Mutating a minibinder against a bacterial DUF1642 protein

The binder covers a patch of helices and loops on a bacterial DUF1642 domain-containing protein, where exposed aromatic rings lie among charged side chains. It is a 77-residue minibinder with three helices. Every structure here is predicted and every outcome is computed from those predictions, with nothing measured.

Target sequence: MKYYRVHTDEIAWLTKQPRGIFTAVWKLIEAGVTTEEETAEYWRNRRYFEEALPLPPYYEAGNPDGAVTWFKDTEKGNDIWRQMTFYRAMGAKYGVAFFISECDEIPGEVIYEDDFQIAVKGQKPDVRITTKPLEE

Starting binder: MDEREKFLEETMEEFAEAFGLTPEEYKRFKEEMRPKIKDIIEEGKKNFGDEDSEEQEKFLARSVAKHMLAFKKRLKQ

In silico complex, binder last:
């Protein structure tokens, strides 16, 4: 099964991994740089993700394993990808570079899984991960 | 800025997004946390030593999650 993760090139302090696209866009909204229409669309997308993606239990424990999530290349995982169109547009407009990382195997120790995603601790050295800029 | 303070700030931002806080709710959460930051950092030093460590980072992140969960419960009341 293919897994993919969309992220920036900035290393997050908590996970020691590239920061994810969701947090990157939230920071734009929090900074108040977005238009009224963009802010409204952000909250529509956020409500969608809140309903579709349950908060993983490891966040309530403070994510002590430093896990990052990878989406499954399935119909459900790809529904999330379709909703990322807005996030990609925000990156392009406000100068936030995004990347996509892909692998064909589970890239580390799975500590959480649902129909959409796996949360992974560490990185298995034998798993090939390809990373490329998210297209413009 | 102390590295532990910077770690807490970065962690609060990441968790604010994950927990679904609005910018206004996050501002309120930061205000509630401000008087507690020094005590949280000192507790981490007491338990895990003065140097940065993985165990100290885990303690700090758990403290953020605990406080943010409590904060979010109060929003629903």
């Amino acid at each position: 099964m293919k897994y993919y993760r969309v992220h920036t090139d900035e290393i997050a302090w908590l996970t020691k991994q590239p920061r994810g696209i969701f947090t990157a866009v939230w920071k734009l909204i929090e900074a108040g740089v977005t238009t009224e229409e963009e802010t409204a669309e952000y909250w529509r997308n956020r409500r969608y993700f809140e309903e579709a993606l349950p908060l993983p239990p490891y966040y309530e424990a403070g994510n002590p394993d430093g896990a990052v999530t990878w989406f499954k290349d399935t119909e459900k995982g790809n529904d999330i990808w379709r909703q990322m169109t807005f996030y990609r547009a925000m990156g392009a407009k406000y100068g936030v570079a995004f990347f996509i990382s892909e692998c064909d195997e589970i890239p580390g120790e799975v500590i959480y899984e649902d129909d959409f995603q796996i949360a992974v601790k560490g990185q298995k050295p034998d798993v090939r991960i390809t990373t490329k800029p998210l297209e413009e | 800025m102390d590295e532990r303070e910077k770690f807490l700030e970065e962690t609060m931002e990441e968790f604010a997004e994950a927990f679904g806080l609005t910018p206004e709710e996050y501002k309120r959460f930061k205000e509630e946390m401000r008087p507690k930051i020094k005590d949280i950092i000192e507790e981490g030093k007491k338990n895990f030593g003065d140097e940065d460590s993985e165990e100290q980072e885990k303690f700090l992140a758990r403290s953020v999650a605990k406080h943010m969960l409590a904060f979010k419960k109060r929003l629903k009341q």

Each mutant is compared with its parent, the best design up to that point. Mutations always refer to the binder.

What does A65H do in helix 3, where Ala65 only grazes the target from Tyr59 to Gly62?

Prediction: The mutant ranks about the same, and the parent stays. His65 hydrogen-bonds to the backbone of target Glu60 and Gly62, but binder Phe15 and Phe19 lose some packing, which may cancel the gain.

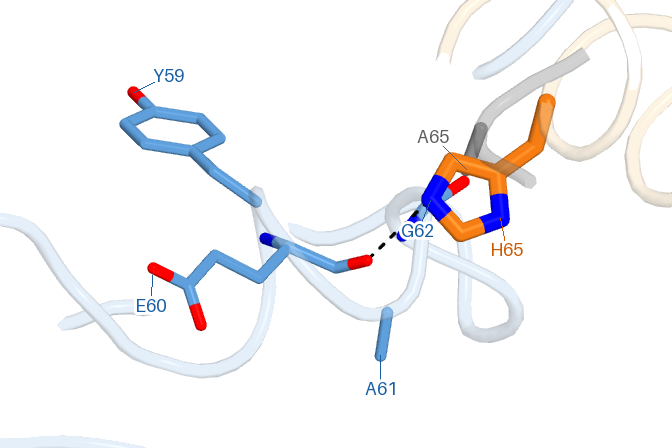
A65H beside target Tyr59 to Gly62, with the old side chain gray, the new one orange and target residues blue. Only one of the repeated predictions is pictured each time, with dashes for its possible hydrogen bonds; the text counts only contacts that most of the models share.

How do E10L, E13D, L21I and Y26F fare together? In helix 1, Glu10 touches target Trp13 and pairs with Arg19, while Glu13 pairs with target Lys27. Loop residue Leu21 makes a backbone hydrogen bond to target Trp26, and Tyr26 in helix 2 rests on target Trp26 and Glu30.

Prediction: Computed binding holds level, and none is kept. Both salt bridges disappear, and Asp13 sits near the like charge of target Glu30. New packing by binder Glu14 and Pro23 may compensate.

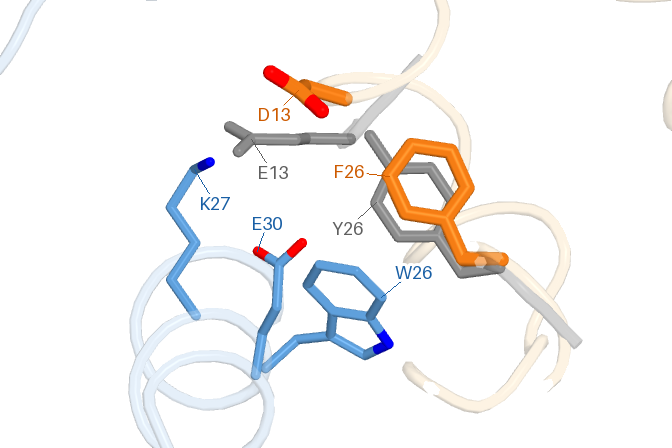
Y26F and E13D with target Trp26, Lys27 and Glu30.

What follows from A16Q, T22L, E57Y and L69Y? Ala16 in helix 1 lies against target Trp26, and loop residue Thr22 against target Trp43. In helix 3, Glu57 pairs with target Lys16 and Leu69 brushes target Glu60.

Prediction: This mutant ranks far worse and is dropped. The binder can no longer be placed reliably on the target, so there are no contacts to show which mutation is responsible.

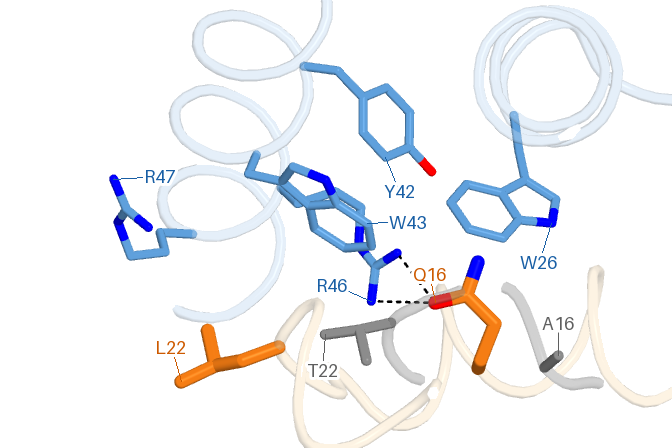
A16Q and T22L with target Trp26, Trp43 and Arg46.

What happens with E10D alone? Binder Glu10 packs against target Trp13 and forms a salt bridge with Arg19, close to the target's own Glu10.

Prediction: Computed binding goes up, making this the parent. Asp10 keeps those contacts and adds a hydrogen bond to the backbone of target Trp13. One carbon shorter, it probably holds its carboxylate at a better distance from that loop. Binder Lys30 also gains a salt bridge to target Glu30.

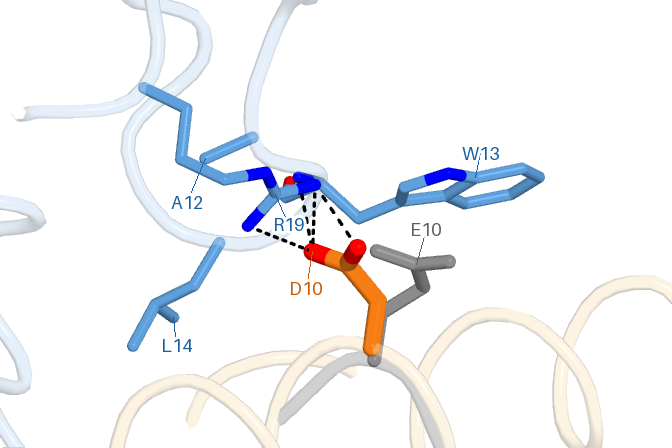
E10D with target Trp13, Leu14 and Arg19.

What about E3F with P23W? Glu3 in helix 1 touches target Trp13, and Pro23 in helix 2 sits against target Ile29, Glu30 and Trp43.

Prediction: The pair comes out behind and is discarded. Phe3 scarcely reaches target Trp13, and Trp23 retains only target Glu30. Both larger side chains make less contact, suggesting a poor fit, though their effects cannot be separated.

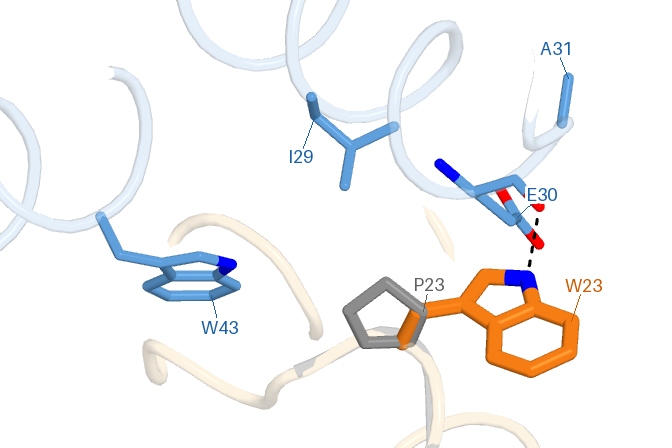
P23W with target Ile29, Glu30 and Trp43.

How does helix 1 take E13S and A18I? Glu13 touches target Trp26 and pairs with Lys27, but lies near the acidic Glu30. Binder Ala18 touches target Tyr59 and makes a backbone hydrogen bond to Arg46.

Prediction: The mutant ranks better, and both mutations carry forward. Ser13 hydrogen-bonds to target Trp26, Lys27 and Glu30, while Ile18 keeps alanine's contacts. A neutral hydroxyl plausibly suits this patch of mixed charge better than an acid, although the larger isoleucine may contribute too.

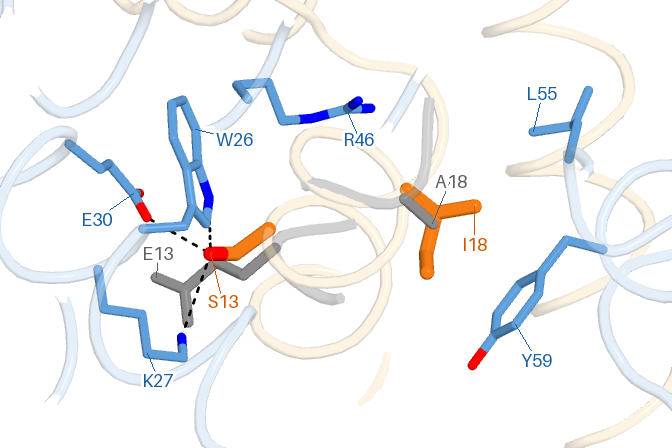
E13S and A18I with target Trp26, Lys27, Glu30, Arg46 and Tyr59.

Do E14Y and L21M change anything? Glu14 in helix 1 touches target Thr23 and hydrogen-bonds to Tyr59, while binder Leu21 now only skims target Trp26 and Trp43.

Prediction: The ranking is essentially unchanged, so the parent remains. Tyr14 lies against target Leu14 and Tyr59 and hydrogen-bonds to Asn63, and Met21 makes a backbone bond to target Trp26. Binder Ser13 loses its bonds to target Trp26 and Glu30, perhaps offsetting these gains.

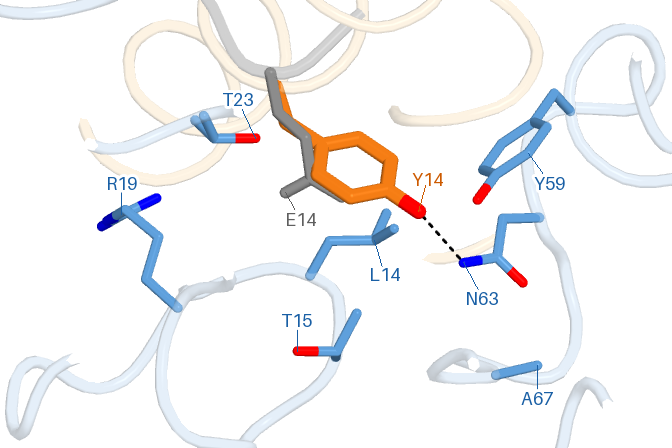
E14Y with target Leu14, Thr23, Tyr59 and Asn63.

Where do E9I, D10E, S13E and K36V lead? Glu9 in helix 1 and Lys36 in helix 2 have no lasting target contact. Asp10 engages target Trp13, Arg19 and Lys27, and Ser13 bonds to target Trp26, Lys27 and Glu30.

Prediction: Computed binding goes down sharply, and the parent stands. Each glutamate makes a salt bridge, but the hydrogen bonds of the shorter residues vanish. That loss is the likely cause, though the other two mutations could affect the binder's own helices.

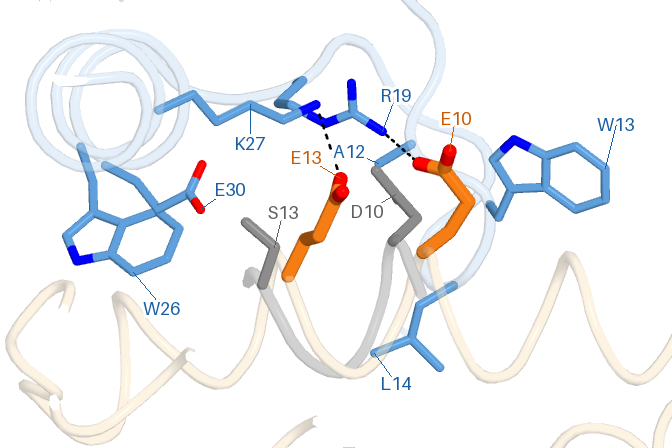
D10E and S13E with target Trp13, Arg19, Trp26, Lys27 and Glu30.

What comes of K6L, D10E, L21S and R62V? Lys6 in helix 1 touches target Trp13, whose backbone bonds to binder Asp10. Leu21 skims target Trp26 and Trp43, and Arg62 in helix 3 skims target Ala61 and Gly62.

Prediction: The combination ranks worse and is set aside. Binder Glu10 keeps both salt bridges but misses the backbone bond, while the other mutated positions touch much what they did. This again suggests that charge alone is not what makes aspartate useful.

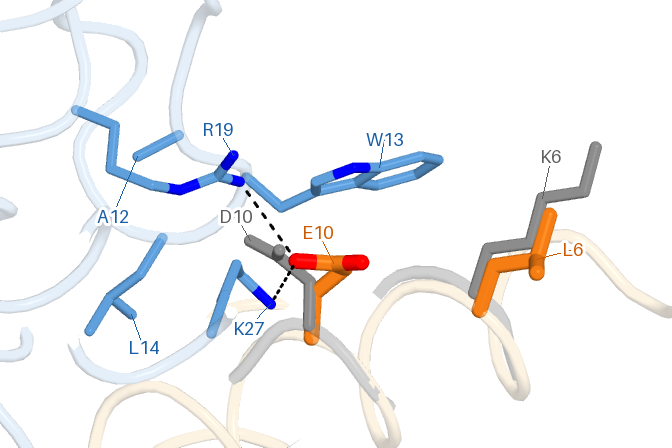
D10E and K6L with target Trp13, Arg19 and Lys27.

What is the effect of F7V and F19I in helix 1? Phe7 covers target Trp13 and Leu14, and Phe19 rests on target Tyr59 and Glu60.

Prediction: The mutant comes out behind, and neither mutation is kept. Val7 reaches only target Trp13, and Ile19 merely grazes target Arg46. These smaller, branched side chains probably cannot span the distance the rings did.

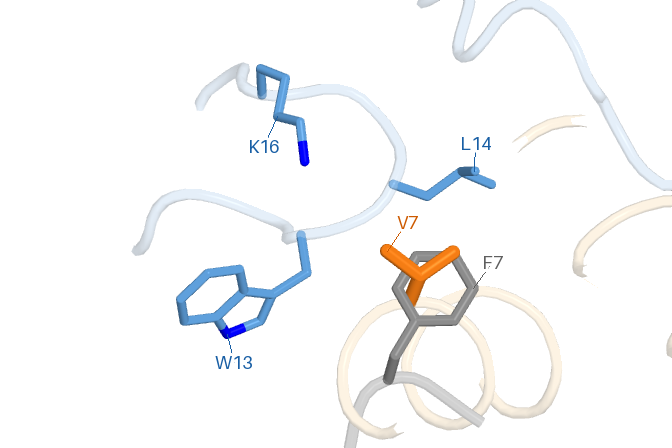
F7V with target Trp13, Leu14 and Lys16.

How do F19H, Y26L, A61S and A65M compare with the parent? Phe19 touches target Tyr59 and Glu60, and Tyr26 touches target Trp26 and Glu30. In helix 3, Ala61 meets target Gly62, while Ala65 hardly reaches that stretch.

Prediction: This mutant comes out ahead and becomes the parent. His19 hydrogen-bonds to the backbone of target Gly62, and Ser61 to that of target Pro64. Met65 lies on target Ala61 and Pro64, and Leu26 keeps only target Glu30. Polar groups meeting exposed backbone, with packing alongside, may explain the gain, but no single mutation can be credited.

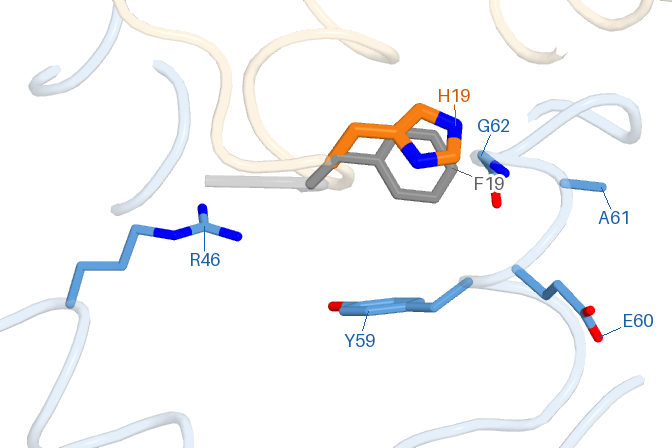
F19H with target Tyr59, Glu60, Ala61 and Gly62.

What do T11W, F15Y, H19Q and L69K bring? In helix 1, Thr11 touches target Leu14, Phe15 spans target Leu14 and Gly62 to Pro64, and His19 engages target Ala61 and Gly62. Binder Leu69 brushes target Glu60.

Prediction: The result is roughly a tie, leaving the parent in place. Tyr15 and Gln19 hydrogen-bond to target Glu60, Lys69 forms a salt bridge with it, and Trp11 bonds to the backbone of target Gly62. Contacts lost by binder Phe7, Ser13 and Glu14 may balance these additions.

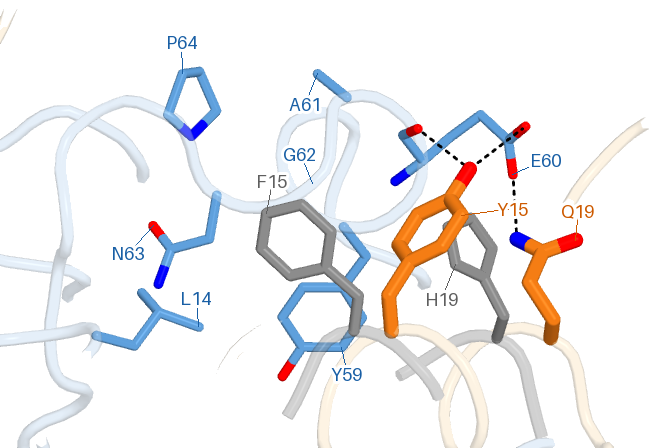
F15Y and H19Q with target Leu14, Glu60 and Gly62.

How does M65Y fare, given that Met65 in helix 3 lies on target Ala61 and Pro64?

Prediction: Computed binding goes down, so methionine stays. Tyr65 bonds to the backbone of target Glu60 and packs from there to Gly62, but leaves Pro64. A flexible chain may follow this surface better than a rigid ring, and binder Thr11 and Phe15 lose some packing too.

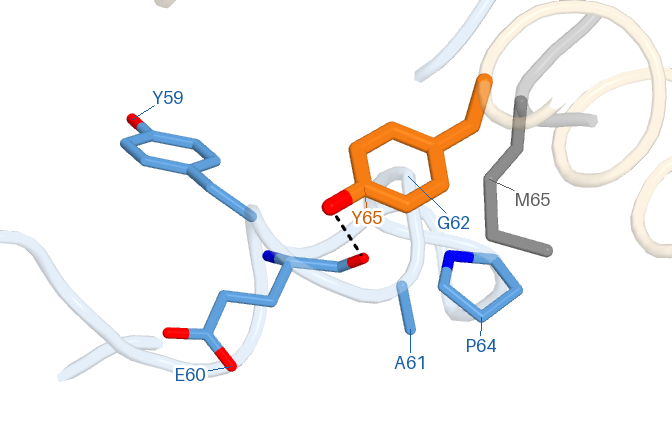
M65Y with target Glu60, Ala61, Gly62 and Pro64.

What if K6R, T11A, E17G and M65V are combined? Lys6 touches target Trp13, Thr11 target Leu14, and Met65 target Ala61 and Pro64. Glu17 in helix 1 hydrogen-bonds to target Thr23, lies against Trp26 and makes a backbone bond to Arg46.

Prediction: The mutant ranks worse and is not kept. Arg6 still touches target Trp13, but Ala11 loses contact, Gly17 retains only the bond to target Arg46, and Val65 shifts to target Glu60 and Gly62. Lost side-chain contacts and glycine's tendency to loosen helices could both contribute.

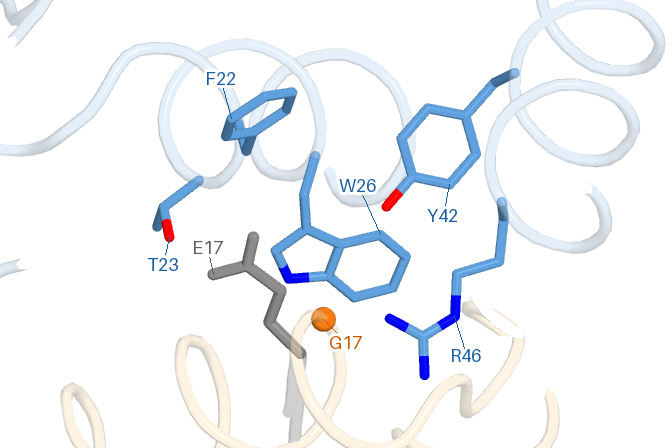
E17G with target Thr23, Trp26 and Arg46.

What does A16I do in helix 1, where Ala16 now makes only glancing contact with target Trp26?

Prediction: It comes out far behind, and alanine stays. Ile16 packs against target Trp26, yet binder Ser13 loses hydrogen bonds to target Trp26 and Lys27, and Asp10 loses one to the backbone of target Leu14. The added bulk probably nudges helix 1 out of position.

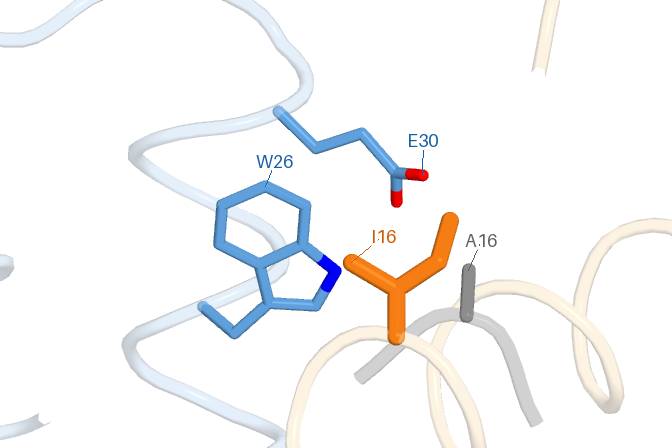
A16I with target Trp26 and Glu30.

What results from T11V and E17R? Binder Thr11 touches target Leu14, and Glu17 engages target Thr23, Trp26 and Arg46.

Prediction: Computed binding goes down, and the parent is retained. Val11 and Arg17 preserve most of these contacts, so the contacts explain little. A positive charge near target Arg46 may be unfavorable, as may the lost salt bridge between binder Glu14 and target Arg19.

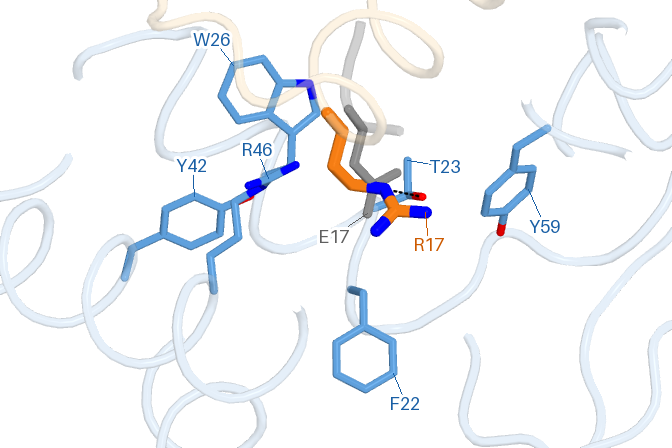
E17R with target Phe22, Thr23, Trp26 and Arg46.

The best design overall carries E10D, E13S, A18I, F19H, Y26L, A61S and A65M. It ranks far better than the start, and its interface is predicted with confidence.

Final binder: MDEREKFLEDTMSEFAEIHGLTPEELKRFKEEMRPKIKDIIEEGKKNFGDEDSEEQEKFLSRSVMKHMLAFKKRLKQ

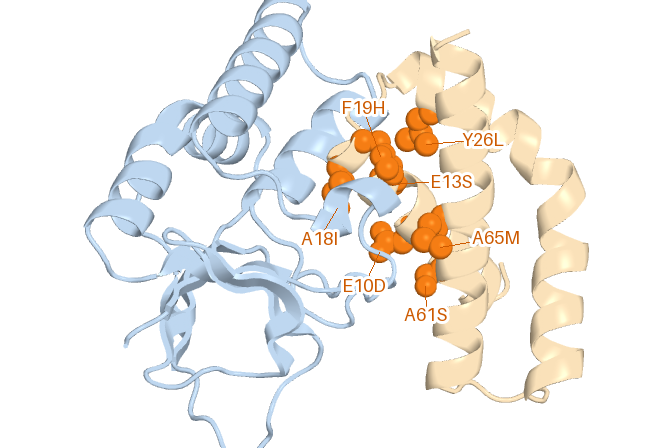
The final complex, with the target pale blue, the binder pale orange and side chains that differ from the start as orange spheres.

The predictions favor an interface carried mainly by helix 1, with short polar side chains at positions 10 and 13. Aspartate at 10 has the clearest support, reaching the target's backbone at Trp13 and Leu14 as well as its Arg19 and Lys27. Serine at 13, introduced together with isoleucine at 18, appears to suit target Trp26, Lys27 and Glu30. Around them, binder Phe7 and Phe15 cover target Leu14, Glu17 bonds to target Thr23, and Pro23 fits against target Ile29. Along target Ala61 to Pro64, the favored set is histidine at 19 and serine at 61 for backbone hydrogen bonds, with flexible methionine at 65 for packing.

The predictions disfavor bulk at binder position 16 and tyrosine in place of methionine at 65. Less certainly, because they were tested in groups, they disfavor shrinking Phe7, enlarging Pro23 or replacing Glu17. Added contacts tend to bring no computed gain when they cost the hydrogen bonds of binder Asp10 and Ser13.